# Fitting a nanobody to a tail assembly chaperone

The target is a tail assembly chaperone, or possibly one domain of it. The site is largely helical and mixes hydrophobic side chains with polar and acidic ones.

Target sequence: MEIELNINGEIKKFTRTKPLSLADTLLALELQLKQQKRAEKESETAKDLKDNLSDICEFLSKFFDNQFSLKEAYEGLDPKSIATVNRFVEQALGGEDENL

The binder is a 125-residue nanobody that starts as: QVQLQESGGGLVQAGGSLRLSCTTSGFNIRFFPLSWFRQAPGEEREFVGEIGALDDTTRYADSVKGRFTISRDNAKNTFYLQMNSLKTEDTAVYYCARGIPGLGGKPIPENYGPWGQGTQVTVSS

In silico complex, binder last:
Amino acid sequence: MEIELNINGEIKKFTRTKPLSLADTLLALELQLKQQKRAEKESETAKDLKDNLSDICEFLSKFFDNQFSLKEAYEGLDPKSIATVNRFVEQALGGEDENL
Amino acid sequence: QVQLQESGGGLVQAGGSLRLSCTTSGFNIRFFPLSWFRQAPGEEREFVGEIGALDDTTRYADSVKGRFTISRDNAKNTFYLQMNSLKTEDTAVYYCARGIPGLGGKPIPENYGPWGQGTQVTVSS
């Protein structure tokens, strides 16, 4: 599993090679439960939007063994790569692999 | 392969009840938010309700609150929409959907997928 980040103007590639485990399932469930709790609110604030993006970046950093920080993920992740992060969350939850 | 399929639609008189089923495969239904949407002719898909991951917390659109109930049977990989006190305004194609992992946020169609194929519910006066 790989992800690209723009860090200080350079595209850097990070690779995860270790097998998925229940630790990854827990990371993904924690993200999903935070998002579920926010979605129960009647209106979404600017802080809620920022917190959601921060939680996604925290998941990504931990999923890649902290090879990059939350800040580096937040500043370096191409918005089009969100679909790739969604696939990582699904795989961590034990979903079937999508061939992409 | 993740799949969802609705069943249980049909014709019912106003004031009646109907139970829809969504049979799923390819994922652990306990770990995902699962939702019902509906679409009347010429309208956009409208959120009906959702059952949350793990704790079975439910939420509903105001238009159905108190009349509709969502439940889940993890052993059967199935979740349900129980519709009571049906009104003619409830006539629509009903879709089940899984929340897209890691998106979160508003109950809008863009945050859900994959979808079922839909089942018609018609409420006559």
């Amino acid at each position: 599993m790989e992800i690209e980040l723009n860090i200080n103007g350079e595209i850097k590639k990070f690779t995860r090679t270790k097998p998925l485990s229940l630790a990854d399932t827990l990371l993904a469930l924690e993200l999903q439960l935070k998002q579920q709790k926010r979605a129960e609110k009647e209106s979404e604030t600017a802080k809620d939007l920022k917190d959601n993006l921060s939680d996604i970046c925290e998941f990504l950093s931990k999923f890649f063994d902290n090879q990059f920080s939350l800040k580096e993920a937040y500043e370096g992740l191409d918005p089009k790569s969100i679909a790739t992060v969604n696939r990582f969350v699904e795989q961590a939850l034990g979903g079937e692999d999508e061939n992409l | 392969q993740v799949q969802l399929q609705e069943s249980g639609g049909g014709l019912v008189q106003a004031g009646g009840s109907l139970r829809l089923s969504c049979t799923t495969s390819g994922f652990n239904i306990r770990f995902f938010p699962l939702s019902w949407f509906r679409q009347a002719p010429g309208e956009e898909r409208e959120f009906v309700g959702e059952i949350g991951a793990l704790d079975d917390t439910t939420r509903y659109a105001d238009s159905v609150k108190g009349r509709f109930t969502i439940s889940r049977d993890n052993a059967k990989n199935t979740f349900y929409l129980q519709m009571n006190s049906l009104k003619t305004e409830d006539t629509a194609v009903y879709y089940c959907a899984r929340g897209i992992p890691g998106l979160g946020g508003k109950p809008i169609p863009e945050n859900y997928g994959p979808w079922g194929q839909g089942t018609q519910v018609t409420v006559s006066s």

Numbering runs sequentially along each chain, not by an antibody scheme. The site includes target residues between Thr25 and Glu44, around Asn52, and between Ile82 and Leu93. The binder meets it mainly through three loops, CDR1, CDR2 and CDR3.

All structures and outcomes here are computed, and none is confirmed by experiment. Each candidate makes one substitution in the parent, the best design so far, and is compared with it.

## F31E

What happens when glutamate replaces Phe31 in the binder's CDR1? The candidate comes out far behind in the prediction. The parent's ring rests against target Thr25, Leu29 and Leu93, while its backbone hydrogen-bonds to target Gln32. The candidate has no reliable pose, but a charge probably suits this mostly nonpolar patch poorly.

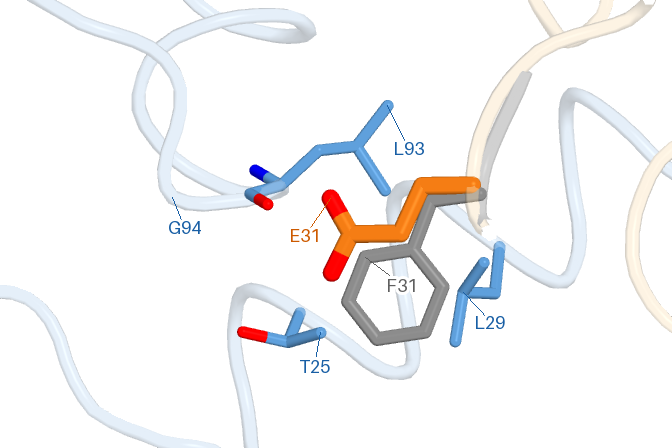
F31E laid onto the parent's pose, with the old side chain gray, the new one orange, and target Thr25, Leu29 and Leu93 blue. Only one of the repeated predictions is pictured each time, with dashes for its possible hydrogen bonds; the text counts only contacts that most of the models share.

## F31L

How does leucine fare at the same position? It too falls far behind in the prediction, with no dependable placement. Since leucine is hydrophobic, the patch around target Leu29 and Leu93 may need the reach or flat shape of the phenylalanine ring as well.

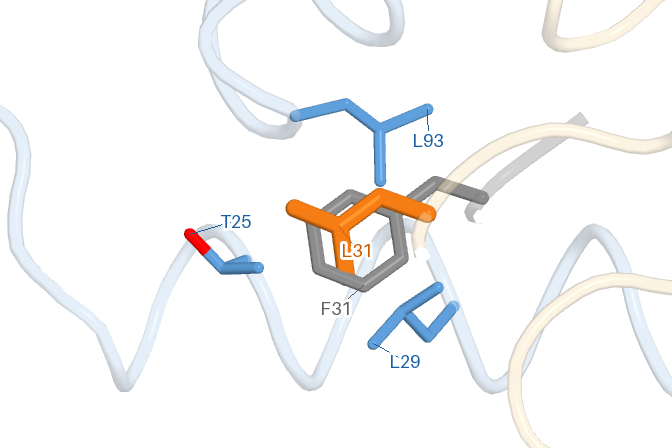
F31L beside target Thr25, Leu29 and Leu93.

## L103H

What does histidine do in place of Leu103 in CDR3? The prediction puts it behind the parent. Leu103 hydrogen-bonds to target Asn52 through its backbone, which histidine could also do in principle. The candidate's pose is uncertain, so the contacts leave this result unexplained.

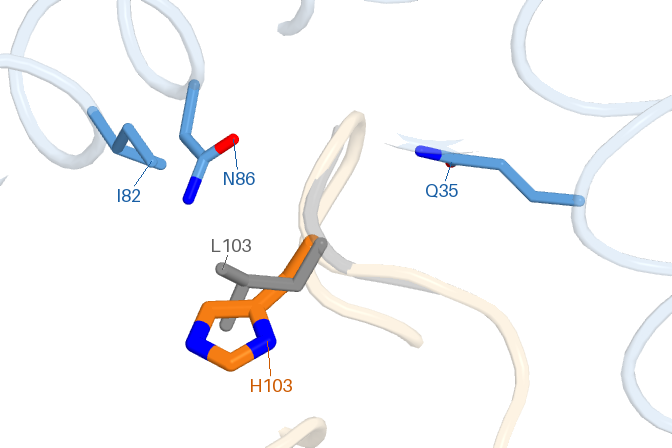
L103H with target Gln35, Ile82 and Asn86.

## G26W

What if Gly26 in CDR1 becomes tryptophan? This candidate lands far behind in the prediction. Gly26 shares a backbone-to-backbone hydrogen bond with target Glu96, and no clear binding arrangement emerges with tryptophan. The bulky ring may obstruct that approach or disfavor a bend that glycine allows.

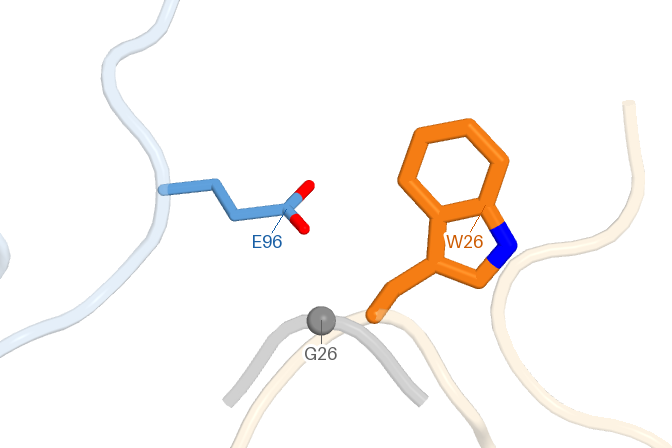
G26W laid onto the parent's pose, near target Glu96.

## R98K

Does it matter whether CDR3 position 98 holds arginine or lysine? It does: lysine comes out behind in the prediction. Arg98 forms a salt bridge with target Glu90, while Lys98 cannot be placed with confidence. The charge is unchanged, so arginine's longer reach and forked hydrogen-bonding tip probably count.

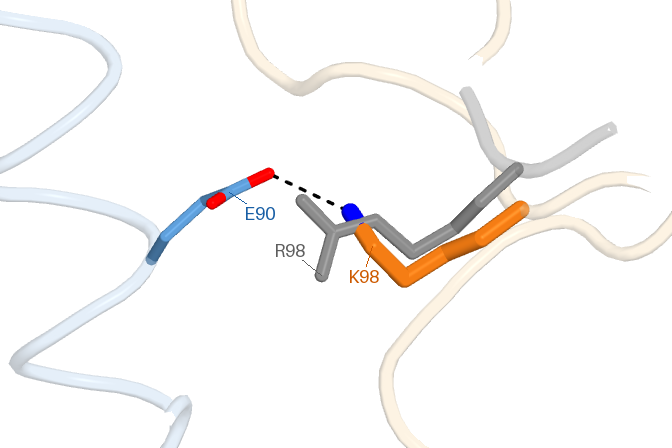
R98K and target Glu90.

## R98W

And what about tryptophan in place of Arg98? The candidate ends up far behind in the prediction, without a settled pose. Tryptophan cannot form the salt bridge to target Glu90, and losing the charge while adding bulk may explain why it costs more than lysine.

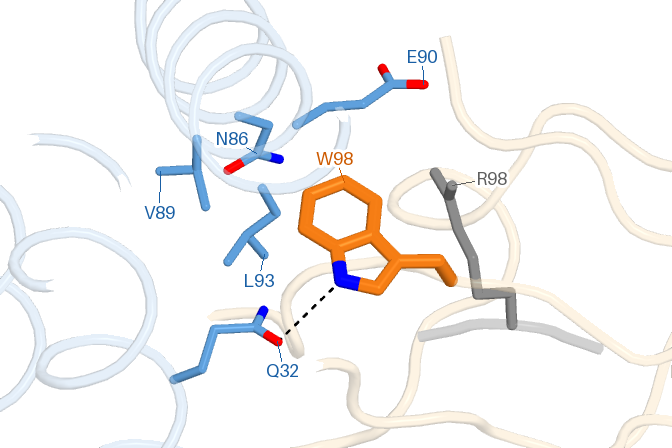
R98W among target Gln32, Asn86, Val89, Glu90 and Leu93.

## G52L

How does the design respond to leucine at Gly52 in CDR2? It drops behind in the prediction. Gly52 only grazes target Gln36, and the new contacts are uncertain. A side chain here might crowd the loop, though the contacts alone do not establish that.

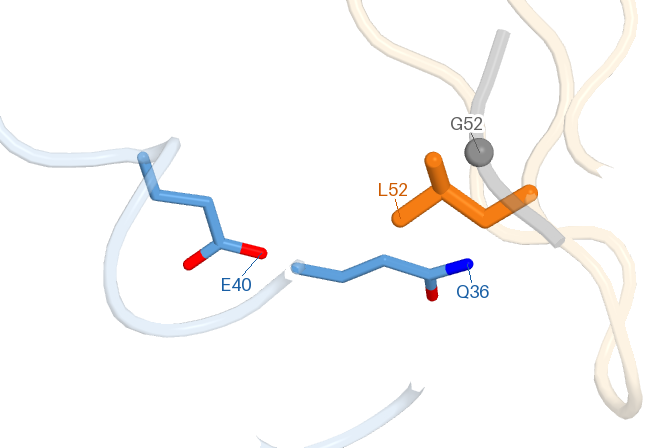
G52L near target Gln36 and Glu40.

## K106R

What follows from exchanging Lys106 in CDR3 for arginine? The candidate comes out ahead in the prediction and becomes the parent. Both side chains lie against target Glu44, an acidic neighbor suited to a positive residue. Elsewhere, binder Pro101 gains a backbone hydrogen bond to target Asn86, and binder Asp55 loses its hydrogen bond to target Gln36. The benefit may therefore come from a small resettling of the interface.

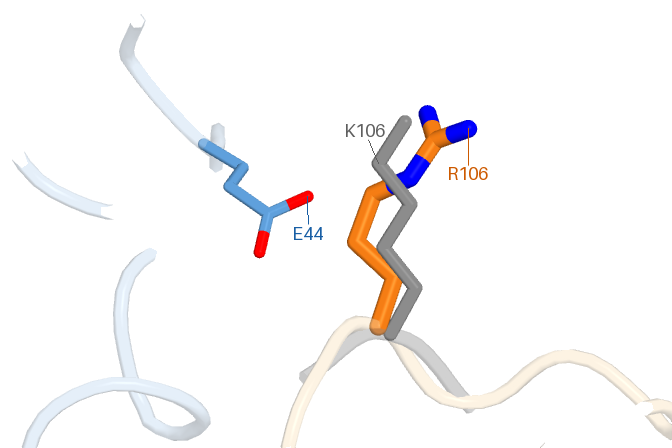
K106R alongside target Glu44.

## P101V

With Arg106 in place, what does valine do at Pro101 in CDR3? It leaves the candidate far behind in the prediction. Besides its bond to target Asn86, Pro101 nestles against target Val89 and Glu90. Valine yields no trustworthy pose, which suggests that proline's rigid ring holds the loop in shape for these contacts.

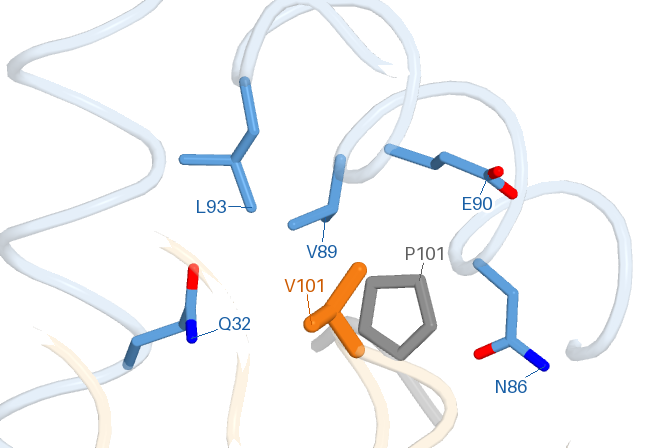
P101V with target Asn86, Val89 and Glu90.

## G105L

What is the effect of leucine at Gly105 in CDR3? The prediction places it far behind. Glycine only brushes target Ala39, Glu44 and Asn52, whereas leucine presses against target Gln35 and Arg38. Meanwhile, target Asn86 loses its contact with binder Ile100 and its bond to Pro101, and binder Gly102 loses a backbone bond to target Gln32. The added side chain seems to win local contact by displacing the rest of the loop.

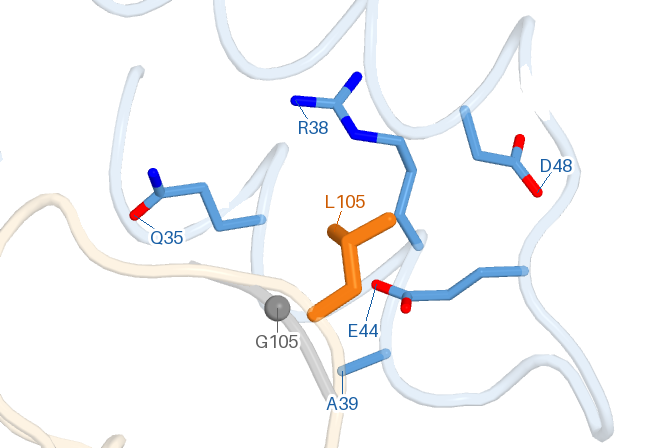
G105L amid target Gln35, Arg38, Ala39 and Glu44.

## G102A

What difference does a methyl group make, turning Gly102 of CDR3 into alanine? The candidate falls far behind in the prediction. The glycine backbone hydrogen-bonds to target Gln32 and Gln35, but alanine leans on target Asn86 instead. Binder Ile100 and Pro101 lose their interactions with that asparagine, and binder Leu103 loses its bond to target Asn52. The loop apparently sits too close to the target to fit even a small side chain here.

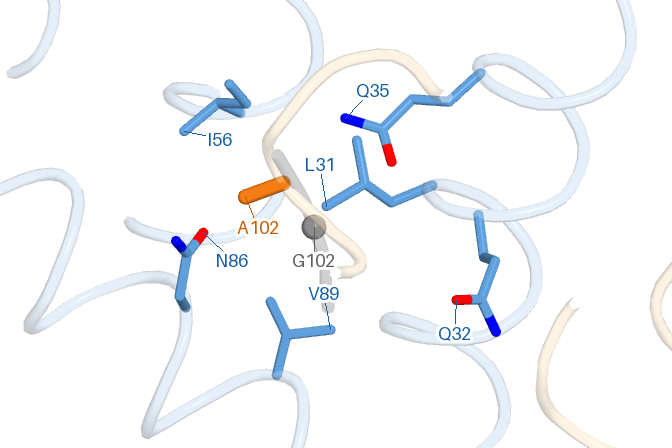
G102A with target Gln32, Gln35, Asn86 and their neighbors.

## L54Y

How does tyrosine compare with Leu54 in CDR2? It comes out far behind in the prediction. Leu54 makes hydrophobic contact with target Leu29 and Leu33, while the tyrosine candidate has no well-defined pose. A longer, rigid ring with a polar tip may fit poorly against these leucines.

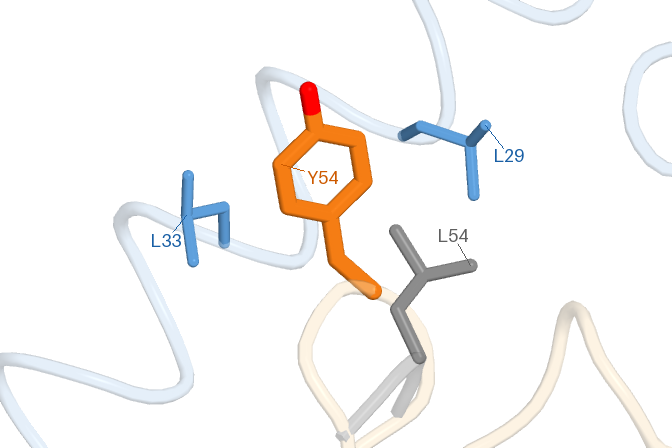
L54Y beside target Leu29 and Leu33.

## F27G

What happens if Phe27 in CDR1 is exchanged for glycine? In the prediction, the candidate trails far behind. Phe27 has no consistent contact with the target and the candidate's placement is unresolved, so contacts offer no explanation. The ring may support CDR1 from within, helping to position binder Phe31 and Phe32.

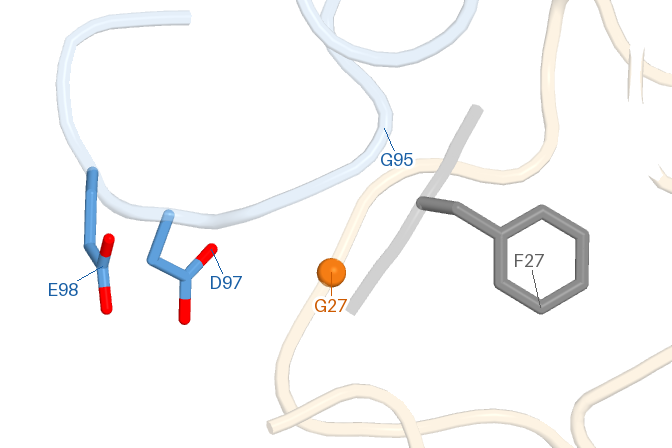
F27G with target Gly95, Asp97 and Glu98.

## F32W

Where does tryptophan at Phe32 in CDR1 leave the design? Far behind the parent in the prediction. Phe32 touches target Leu93, and tryptophan reaches both Leu93 and Glu90. However, binder Phe31 loses contact with that leucine, and the backbone bonds from binder Gly102 to target Gln32 and from binder Leu103 to target Asn52 disappear. The larger ring probably wedges its neighbors out of position.

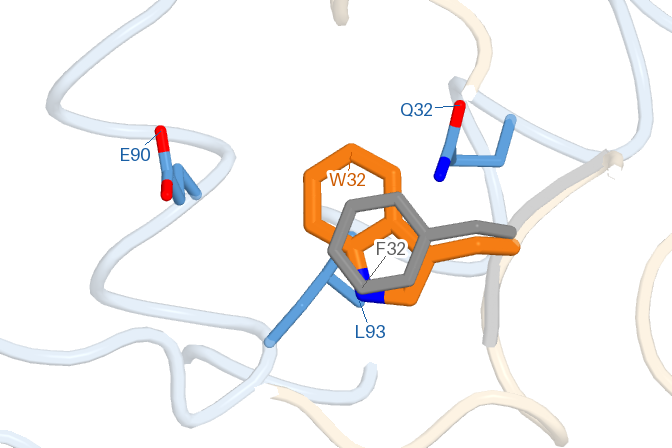
F32W near target Gln32, Glu90 and Leu93.

## D55V

What does valine bring in place of Asp55 in CDR2? The substitution sends the candidate far behind in the prediction. In this parent Asp55 only skims target Gln36, and valine gives no reliable pose, so the contacts say little. A branched, nonpolar side chain may suit the loop's turn or its watery surroundings poorly.

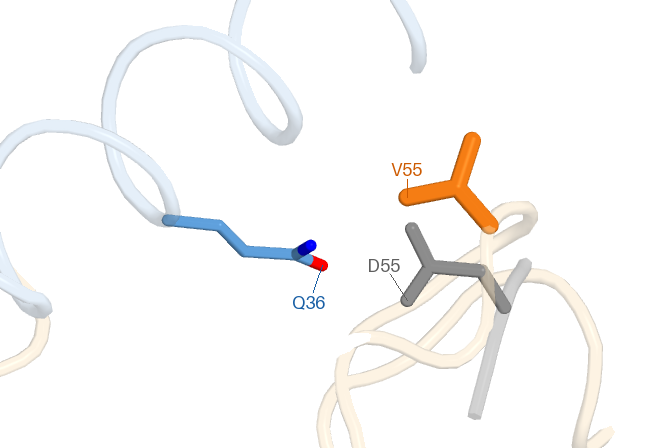
D55V and target Gln36.

## D55N

How does asparagine do at the same spot? It comes out about level in the prediction, and the parent keeps Asp55. Asparagine has the same glancing contact with target Gln36. Read alongside valine, this suggests that a small polar side chain matters more here than a negative charge.

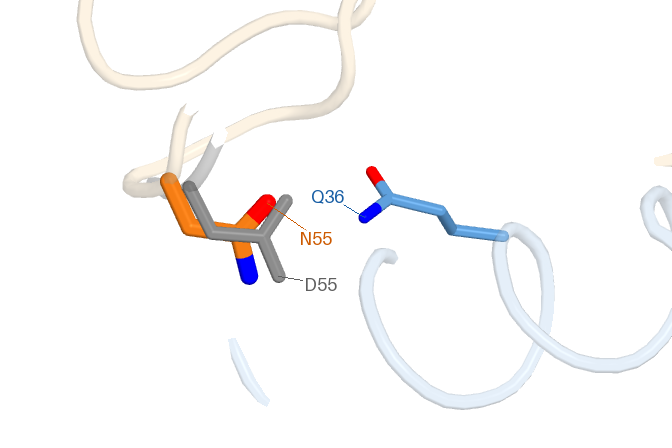
D55N next to target Gln36.

## L103Y

What if tyrosine takes the place of Leu103 in CDR3? The prediction has it far behind. The backbone bond to target Asn52 gives way to contact with target Asn86. Binder Ile100 and Pro101 lose their hold on Asn86, and binder Gly102 loses its bond to target Gln32. Since histidine also trails, aromatic rings here may disturb how the loop seats.

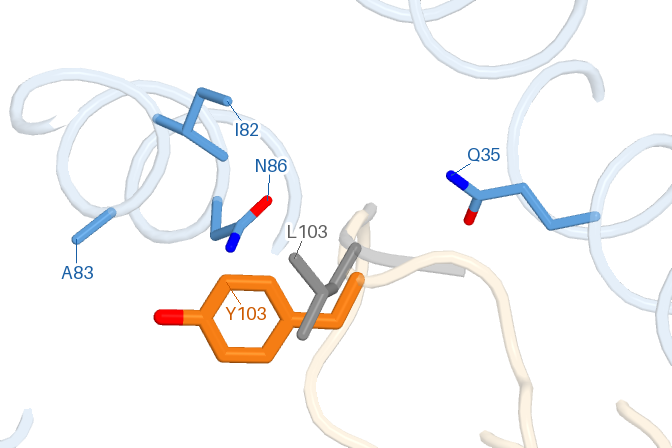
L103Y among target Gln35, Ile82, Ala83 and Asn86.

## A53L

What comes of replacing Ala53 in CDR2 with leucine? The candidate moves ahead in the prediction, and the substitution is kept. Alanine offers a backbone hydrogen bond to target Gln36. Leucine retains it and also settles against target Gln32, Leu33 and Gln36. It probably fills spare room along the helix, where a leucine and the carbon stems of the glutamines provide nonpolar surface.

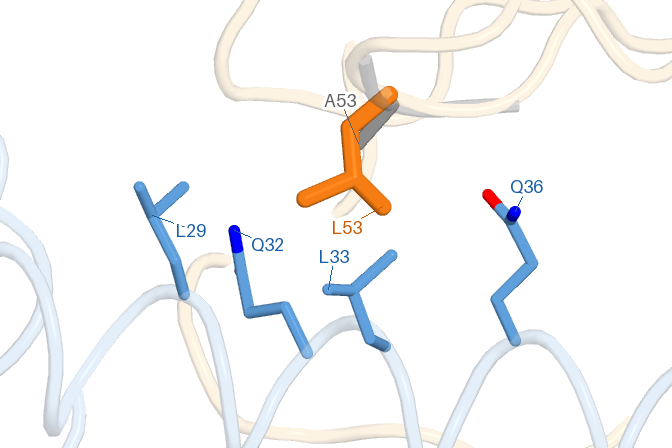
A53L with target Leu29, Gln32, Leu33 and Gln36.

## The resulting design and what the target favors

The best design overall is K106R+A53L, which comes out far ahead of the starting nanobody in the prediction. Confidence in its modelled interface is moderate.

Its sequence is: QVQLQESGGGLVQAGGSLRLSCTTSGFNIRFFPLSWFRQAPGEEREFVGEIGLLDDTTRYADSVKGRFTISRDNAKNTFYLQMNSLKTEDTAVYYCARGIPGLGGRPIPENYGPWGQGTQVTVSS

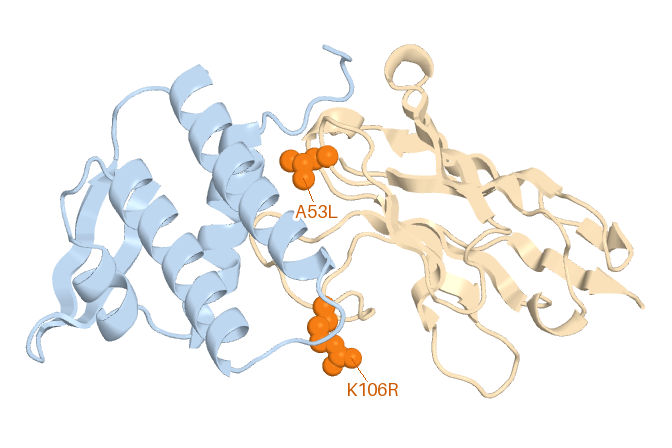
The whole K106R+A53L complex, with the target pale blue, the binder pale orange and the substituted side chains as orange spheres.

Against the target's hydrophobic surface at Leu29, Leu33 and Leu93, the predictions favor phenylalanine at binder positions 31 and 32 and leucine at 53 and 54. Shape appears to matter as much as hydrophobicity, since leucine at 31, tryptophan at 32 and tyrosine at 54 all fall far behind.

Opposite the target's acidic residues they favor arginine over lysine, with binder Arg98 bridging to Glu90 and binder Arg106 lying against Glu44. Between those arginines, they favor keeping Pro101, Gly102, Leu103 and Gly105, a stretch whose backbone hydrogen-bonds to target Gln32, Gln35, Asn52 and Asn86. Binder Arg59 and Ile100 also contribute contacts, to target Ala39 and Asn86 respectively, though no candidate tests them.

The predictions disfavor a negative charge at binder position 31, added bulk at glycines 26, 52, 102 and 105, and removal of the Phe27 ring. Position 55 accepts aspartate or asparagine but not valine. Overall, they favor a larger side chain where it adds contact while leaving the backbone hydrogen bonds of CDR3 intact.